# Side-chain replacements in an antibody Fv against a KaiB domain-containing protein

The site on this KaiB domain-containing protein from Vulcanisaeta posed a mixed chemical problem. A binder had to cover hydrophobic side chains while satisfying the hydrogen-bonding groups of a strand edge and an asparagine-bearing loop. All structures and binding changes described here were computational predictions, not experimental observations.

Target sequence: MAKIMIIITSKWDYLKDQLDALCTQVLKAGINCEIKSYDEPEAMKFIIRYGINNGMVRIPQIYIIDNDKVRQVKYRVTNDLKLVIDDFNNPNQ

Starting Fv: VH: QVQLVQSGAEVKKPGSSVKVSCKASGGTSDKYYVNWVRQAPGQGLEWMGGIIPVFDYTNYAQKFQGRVTITADKSTSTAYMELSSLRSEDTAVYYCARQTLFVPPGQKLKAVWGQGTTVTVSS VL: QSVLTQPPSASGTPGQRVTISCSGSSSIMGRSGVNWYQQLPGTAPKLLIYDDDDRASGVPDRFSGSKSGTSASLAISGLQSEDEADYYCAADVGNDGPYVFGGGIKLTVL

A model of the two together, with the target as the first chain:
Amino acid sequence: MAKIMIIITSKWDYLKDQLDALCTQVLKAGINCEIKSYDEPEAMKFIIRYGINNGMVRIPQIYIIDNDKVRQVKYRVTNDLKLVIDDFNNPNQ
Amino acid sequence: QVQLVQSGAEVKKPGSSVKVSCKASGGTSDKYYVNWVRQAPGQGLEWMGGIIPVFDYTNYAQKFQGRVTITADKSTSTAYMELSSLRSEDTAVYYCARQTLFVPPGQKLKAVWGQGTTVTVSS
Amino acid sequence: QSVLTQPPSASGTPGQRVTISCSGSSSIMGRSGVNWYQQLPGTAPKLLIYDDDDRASGVPDRFSGSKSGTSASLAISGLQSEDEADYYCAADVGNDGPYVFGGGIKLTVL
């Protein structure tokens, strides 16, 4: 099965356009992509299992699911509000 | 500006239970995390457990598992901590602390603590 | 003993920069962000720093946090007499997310 990227965000996330662009980009690479709001039941399950740190939920959260294995994708946001993802260059791609 | 007001001081006998309330006021109902933390006289802070009401999620320190119950009533913006089978070692100030649950980029975590509830356990 | 270790005390003089530390295992420090709390005498604690280096809302920028290896640090620049307090580090320490405070450090301003 193809890998799936799950992006969990909010309606008020000012990175939304860049997250949409990320979804489009990974689809071209054969990775299905879904953007979910944190208040959707499936998204809540992900947050509870993987995404709470010290009682805080940073958003967005980005996951790749590959054969039942779930990996959280790390990212940075620059001072000029650019989304930067370095984890995408996994050597075992 | 969210404020947390806790219920008043209590004097309890060993073997009994105490239930401390923590009411939030002065703000809109946001998604939040509530911790319960106690401090025995002259001692440091000790985490007891926490609750995320929107997820119906609780987590307890193993030391208190089986004796502590943390609940919330979203309609009244009130969290509760109940500690059973009280011992003299449970004499402490009990704090609730509320923090924003979701922190998007460029926004800061907001946190507020209640005034504390003194629970004294004595024969 | 706490899984997060703090020295019991530190001191400084007004106007100086003081740094206080918190140590933990590599599994804790590599997995979890460190929070810092201030407790003034006779008051409830207050969150200063979360996730290693982010200031909580309303906290002045003379408070800063950092983490390197197995050690986290809270730095206070422009030390003021009102900074005399107990300071606690805290973090999630397990997969289920149990939260733990360090033992606390008493900061005296001379």

The prefixes H: and L: mark the binder's heavy and light chains, and target residues carry none. Numbering is sequential along each chain. Each candidate was built on, and compared with, the best design so far, called the reference.

## H:Y33L

In CDR-H1, H:Y33 rested against G55. Leucine was predicted to be tolerated, and the reference was kept. It still met G55, although H:I52 lost contact with target I52, suggesting that the aromatic ring was dispensable.

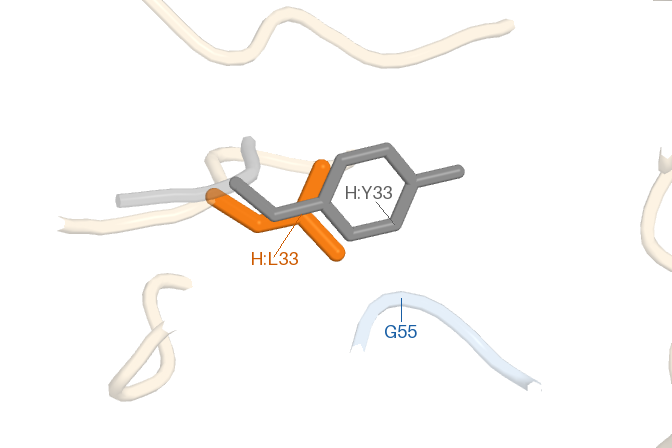
H:Y33L beside G55, with the old side chain gray, the new one orange and the target blue. Each close-up shows one of several predicted models, with close polar atoms joined by dashes; the discussion ignores those that don't recur across predictions.

## H:Y33I

Isoleucine replaced the same tyrosine over G55, and the candidate scored level with the reference. The G55 contact persisted, H:I52 again left target I52, and L:S32 gained a hydrogen bond to N53. Either aliphatic shape apparently sufficed.

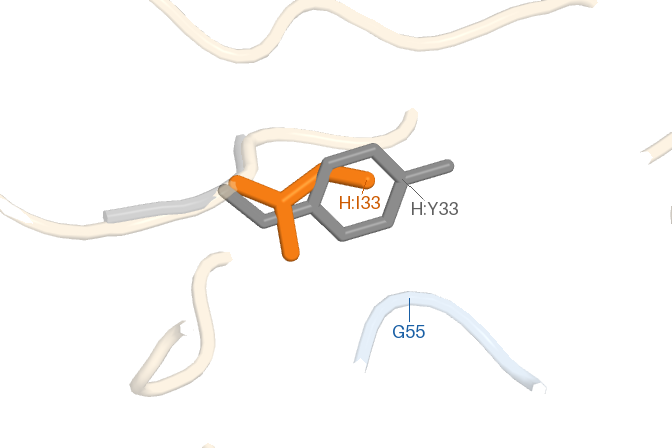
H:Y33I beside G55.

## H:Y33E, H:G106E, L:N35P and L:D92F

H:Y33 touched G55, H:G106 had no steady partner, and L:N35 and L:D92 hydrogen-bonded to N54. Replacing them together was predicted to destabilize the complex. No reliable pose emerged, so disruption of the bonds around N54 was only a possible cause.

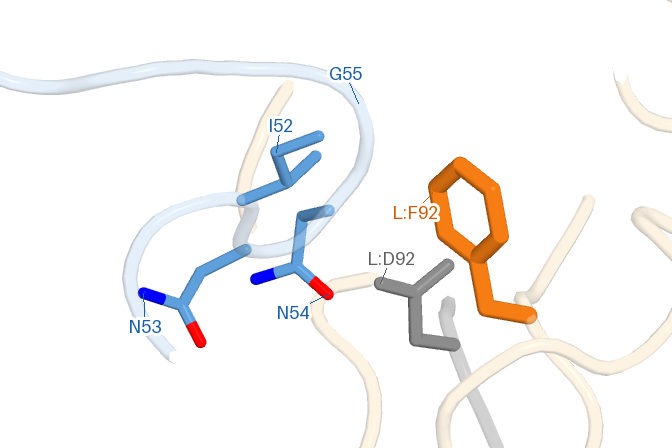
L:D92F with target I52, N53, N54 and G55.

## H:K31N, H:F55L, L:V34I and L:D54E

H:K31 contacted Y38, and H:F55 covered the helical residues M44, I47 and I48. L:V34 grazed N54, while L:D54 formed a salt bridge with R58. The combination was computed to be neutral. Contact with Y38 faded and those with I47 and N54 lapsed, but H:L55 kept M44 and I48 and L:E54 kept the bridge, which may have been enough.

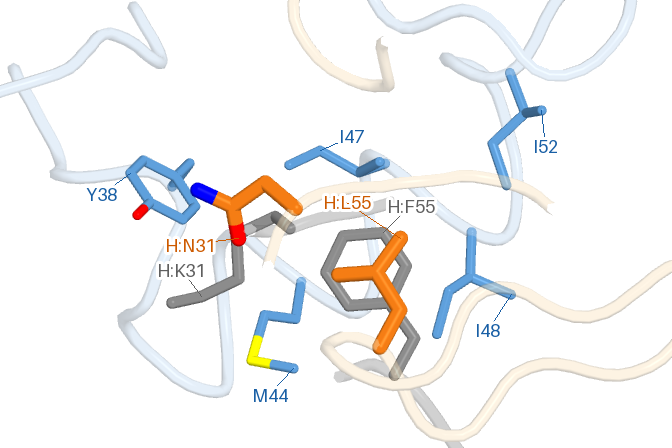
H:F55L and H:K31N with Y38, M44, I47 and I48.

## L:D92I

In CDR-L3, L:D92 lay against N54 and hydrogen-bonded to it. Isoleucine was predicted to be tolerated. It retained the packing, but bonds to N54 from this position, H:Q99 and L:N35 disappeared. A new one from L:D51 may have partly compensated.

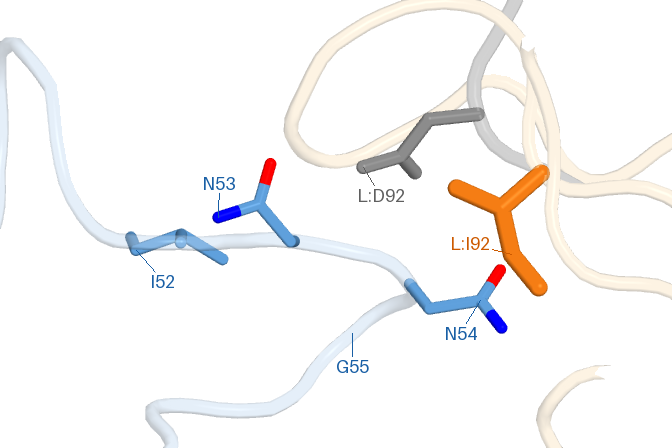
L:D92I with target I52, N53, N54 and G55.

## L:D54E

The CDR-L2 aspartate paired with R58 was lengthened to glutamate, this time alone. Predicted binding was essentially unchanged. L:E54 scarcely reached R58, implying that this salt bridge contributed little.

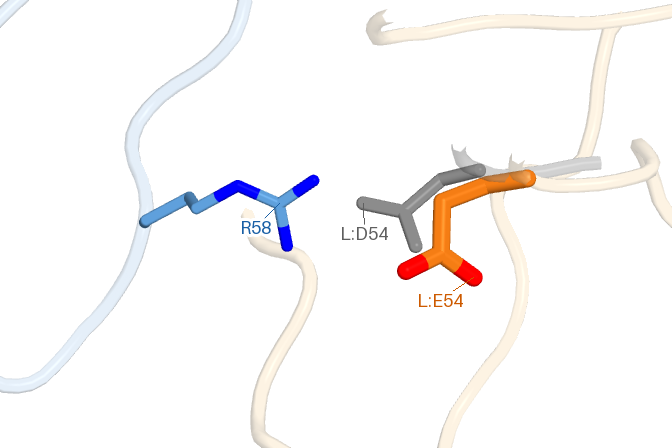
L:D54E beside R58.

## H:Y33R, H:I52L, H:L109Y and L:D54R

The original residues contacted target G55, I52, M56 and R58, respectively. The candidate was a poorer predicted binder. H:R33 and H:Y109 kept their partners, but H:L52 only brushed I52 and L:R54 disengaged. Other light-chain contacts with M56 and N54 were lost. Repulsion from R58 or crowding at M56 was plausible, though neither was isolated.

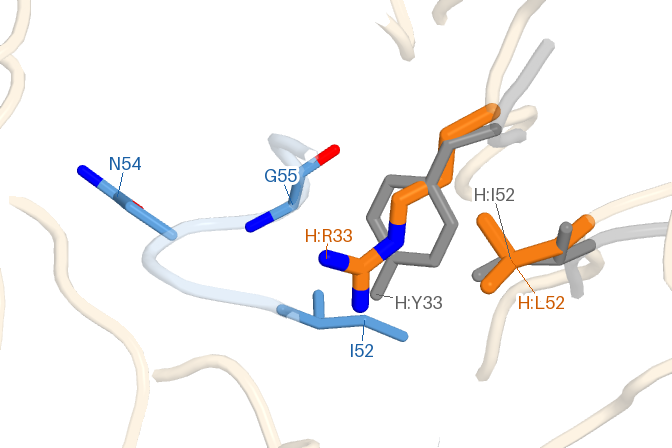
H:Y33R and H:I52L with target I52, N54 and G55.

## H:Y33F, H:Y57F, H:P105A and H:G106P

H:Y33 touched G55, and H:Y57 touched I48. In CDR-H3, H:P105 lay against L15, P60 and V77 and bonded to Y14 through its backbone, while H:G106 had no steady partner. These replacements were predicted to be severely damaging. The pose was too uncertain to explain why, although moving a proline could have altered the loop's shape.

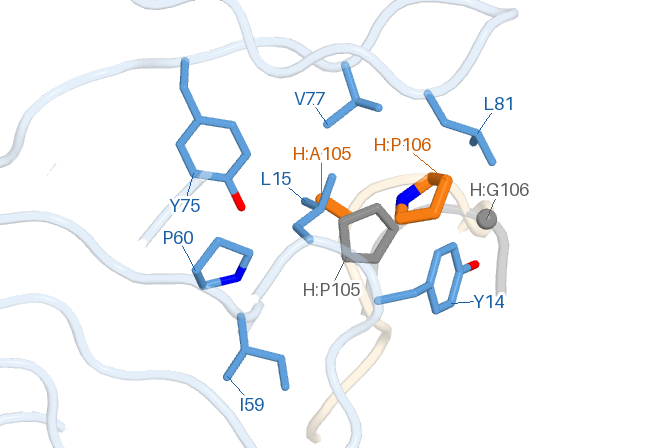
H:P105A and H:G106P with Y14, L15, P60 and V77.

## H:Y33N, H:P105M, L:D54A and L:Y99Q

These positions contacted G55, the surface around L15 and P60, R58, and N54, respectively. The candidate scored about the same as the reference. H:N33 gained a hydrogen bond to the G55 backbone, H:M105 leaned on Y14, the salt bridge from L:D54 vanished, and L:Q99 only grazed N54. Proline thus seemed nonessential at H:105, although gains may have masked losses.

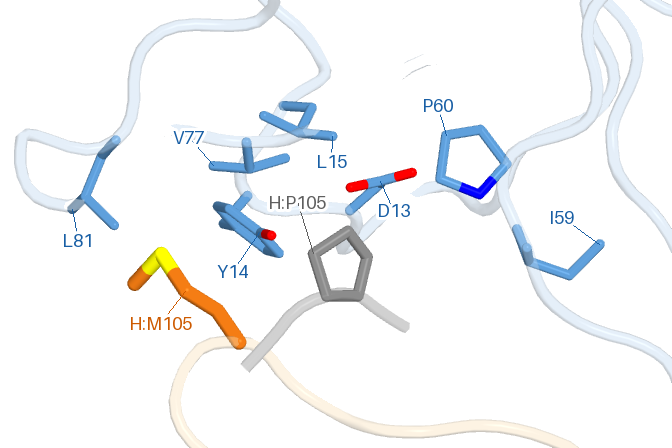
H:P105M with Y14, L15, P60 and V77.

## H:P104L

H:P104 in CDR-H3 made only glancing contact with I59. Leucine was predicted to stabilize the complex greatly, and this candidate became the reference. H:L104 packed against Y38 and I59, and H:P105 gained D13 and I59 while leaving V77. Added hydrophobic burial, perhaps helped by a freer backbone, apparently outweighed contacts lost by H:K31 and H:Y57.

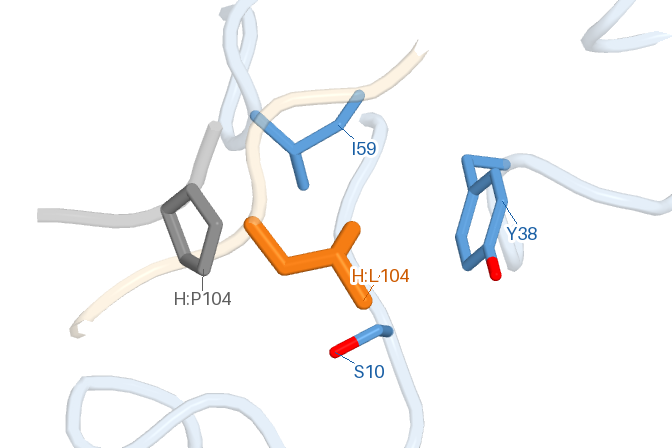
H:P104L with S10, Y38 and I59.

## H:F102I, H:G106M, H:L109S and L:Y50W

H:F102 contacted Y38 and V57, H:G106 grazed Y14, and both H:L109 and the framework residue L:Y50 met M56. The set was computed to be unfavorable. H:I102 added I59, H:M106 reached L81, H:S109 kept M56 and L:W50 added R58. However, CDR-H2 lost packing against target I52, and H:L104 left Y38. These mixed changes identified no single cause.

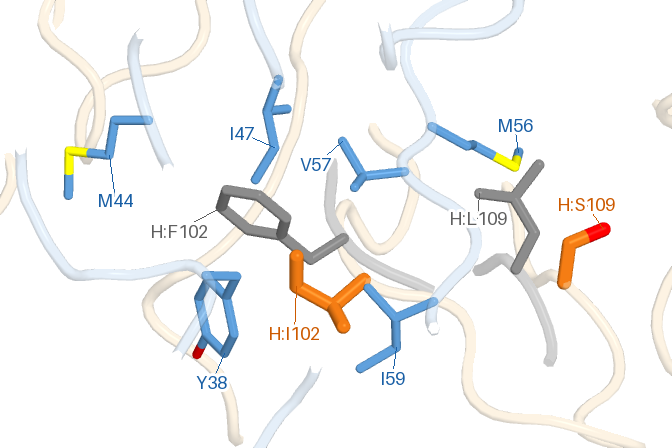
H:F102I and H:L109S with Y38, M56, V57 and I59.

## H:V54F

H:V54 in CDR-H2 had no lasting contact with the target. Phenylalanine gave a better predicted binder and was carried forward with H:P104L. The ring reached Y38, D39 and M44, probably covering surface beyond the reach of valine. H:K31 and H:Y57 regained their contacts, while H:L104 left Y38.

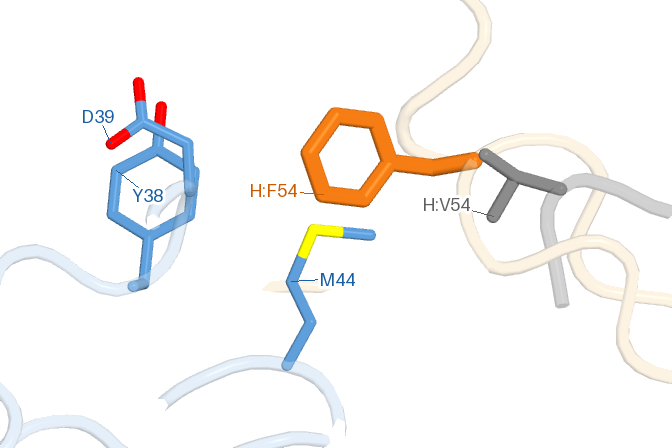
H:V54F with Y38, D39 and M44.

## H:L101W

H:L101 in CDR-H3 paired with the V57 backbone and packed against that residue. Tryptophan scored far below the reference. It kept both interactions and added Y38, but neighboring H:F102 lost V57 and H:P105 lost D13. The bulky indole may have disturbed how the loop sat along the strand.

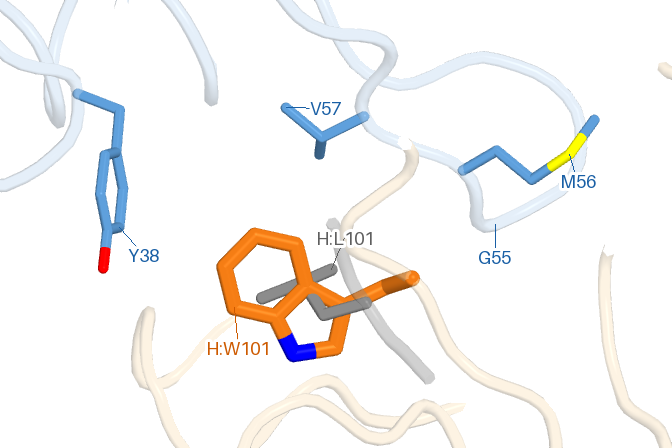
H:L101W with Y38, G55, M56 and V57.

## L:G97H

L:G97 in CDR-L3 lacked a steady target partner. Histidine was predicted to be neutral and was not retained. It merely brushed target I52, presumably too lightly to matter.

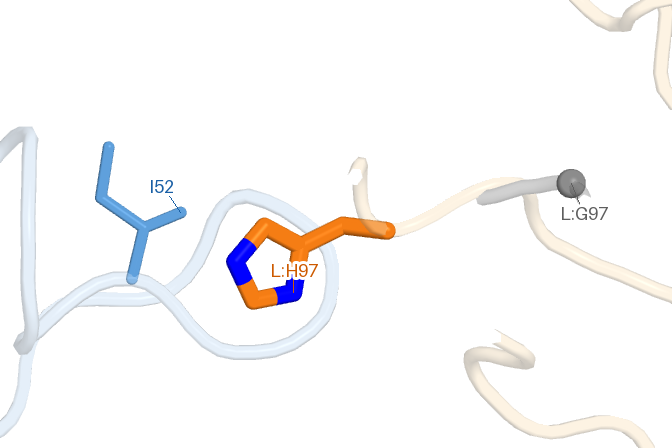
L:G97H near target I52, with the old binder superposed on the new pose.

## H:F55L, L:N95D, L:G97H and L:Y99Q

H:F55 covered M44, I47 and I48, L:N95 and L:G97 had no steady partners, and L:Y99 packed and hydrogen-bonded with N54. Together the replacements were predicted to be advantageous, and all entered the reference.

L:H97 now lay against target I52 and bonded to the backbones of I48 and I52. H:L55 kept M44 and I48, L:Q99 kept N54, and L:D95 grazed R49. H:Q99 and L:G33 gained hydrogen bonds to the N53–G55 stretch. Because histidine alone had been neutral, the replacements may have cooperated in seating this loop, and none could be credited separately.

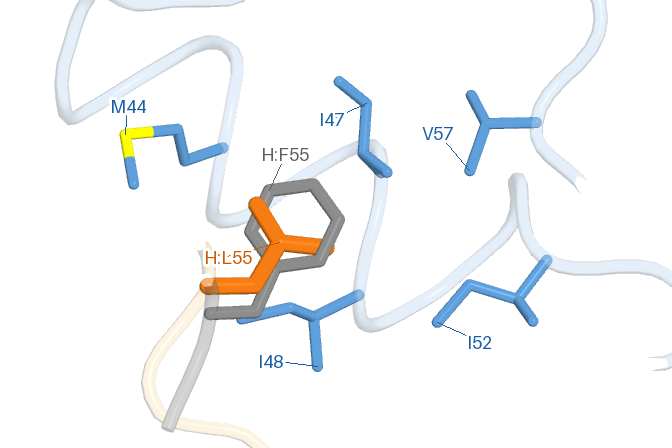
H:F55L with target M44, I47, I48 and I52.

## H:L55I

The leucine against M44 and I48 was exchanged for its isomer. This was predicted to destabilize the complex. Isoleucine kept both partners, but adjacent H:F54 lost Y38 and D39, suggesting that branching nearer the backbone displaced the ring.

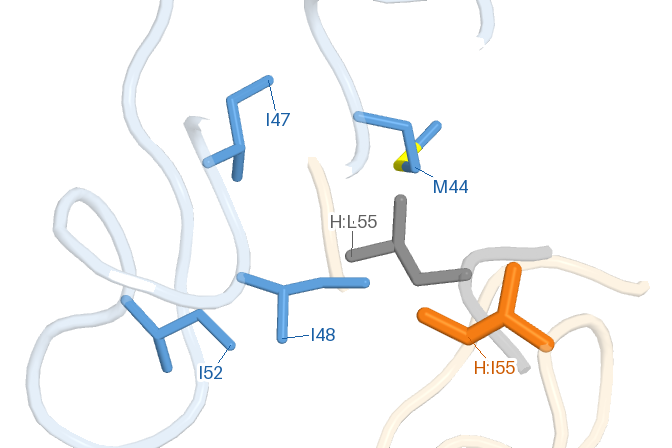
H:L55I with target M44, I47, I48 and I52.

## H:L101M

Methionine replaced the leucine that packed and paired with V57. The result was a poorer predicted binder. Backbone pairing survived, but the packing was lost, as was the bond from H:Q99 to G55. Taken with tryptophan, this pointed to a preference for leucine's compact, branched shape.

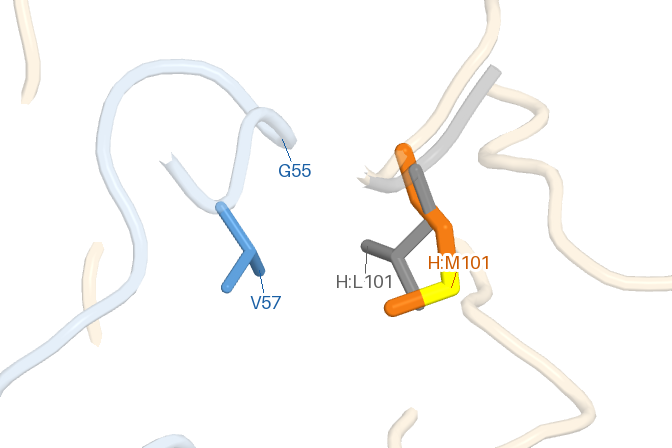
H:L101M with G55 and V57.

## L:D92N

L:D92 contacted N53 and N54 and bonded to the N54 backbone. Asparagine was predicted to be tolerated, leaving the reference in place. It kept that bond and added another through its own backbone, while H:Q99 lost its bond to G55 and L:Q99 its packing against N54. As with isoleucine, the negative charge appeared unnecessary.

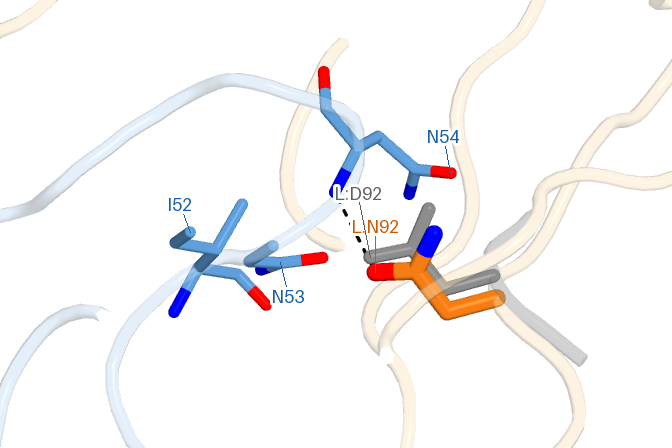
L:D92N with target I52, N53 and N54.

## The resulting Fv and the preferences of the site

The best design was: VH: QVQLVQSGAEVKKPGSSVKVSCKASGGTSDKYYVNWVRQAPGQGLEWMGGIIPFLDYTNYAQKFQGRVTITADKSTSTAYMELSSLRSEDTAVYYCARQTLFVLPGQKLKAVWGQGTTVTVSS VL: QSVLTQPPSASGTPGQRVTISCSGSSSIMGRSGVNWYQQLPGTAPKLLIYDDDDRASGVPDRFSGSKSGTSASLAISGLQSEDEADYYCAADVGDDHPQVFGGGIKLTVL

It carried H:V54F, H:F55L, H:P104L, L:N95D, L:G97H and L:Y99Q. It was a far better predicted binder than the starting Fv, and its interface was modelled with confidence.

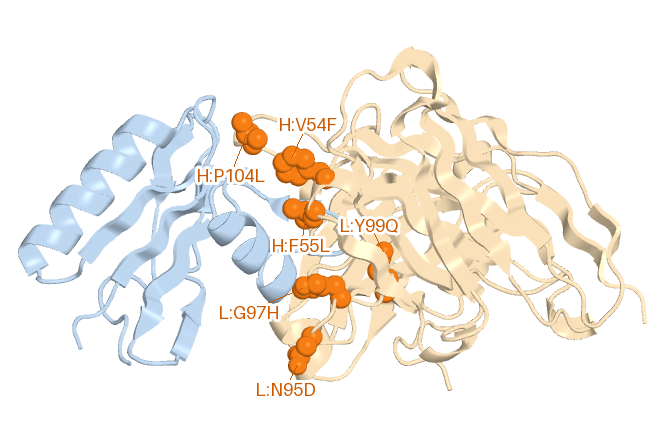
The final complex, with the target pale blue, the binder pale orange and side chains differing from the start as orange spheres.

The predictions favored a CDR-H3 paired with the backbone of V57 and I59 through H:L101 and H:V103, with hydrophobic side chains around it. The clearest gains came from leucine at H:104, which finally lay against W12 and I59, and phenylalanine at H:54, against Y38, D39 and M44. Leucine suited both H:101 over V57 and H:55 over M44 and I48.

Along the target's I52–G55 loop, the favored design supplied hydrogen bonds from H:Q99, L:G33, L:D92, L:H97 and L:Q99, with the last two supported only as part of a combination. The ring at H:33 and the charges at L:54 and L:92 appeared dispensable.

The predictions argued against tryptophan or methionine at H:101 and isoleucine at H:55. Proline at H:106 or L:35 and arginine at L:54 remained suspect, having appeared only in unfavorable combinations. Overall, the predictions favored added hydrophobic bulk where it reached uncovered surface without unseating the packing along the strand.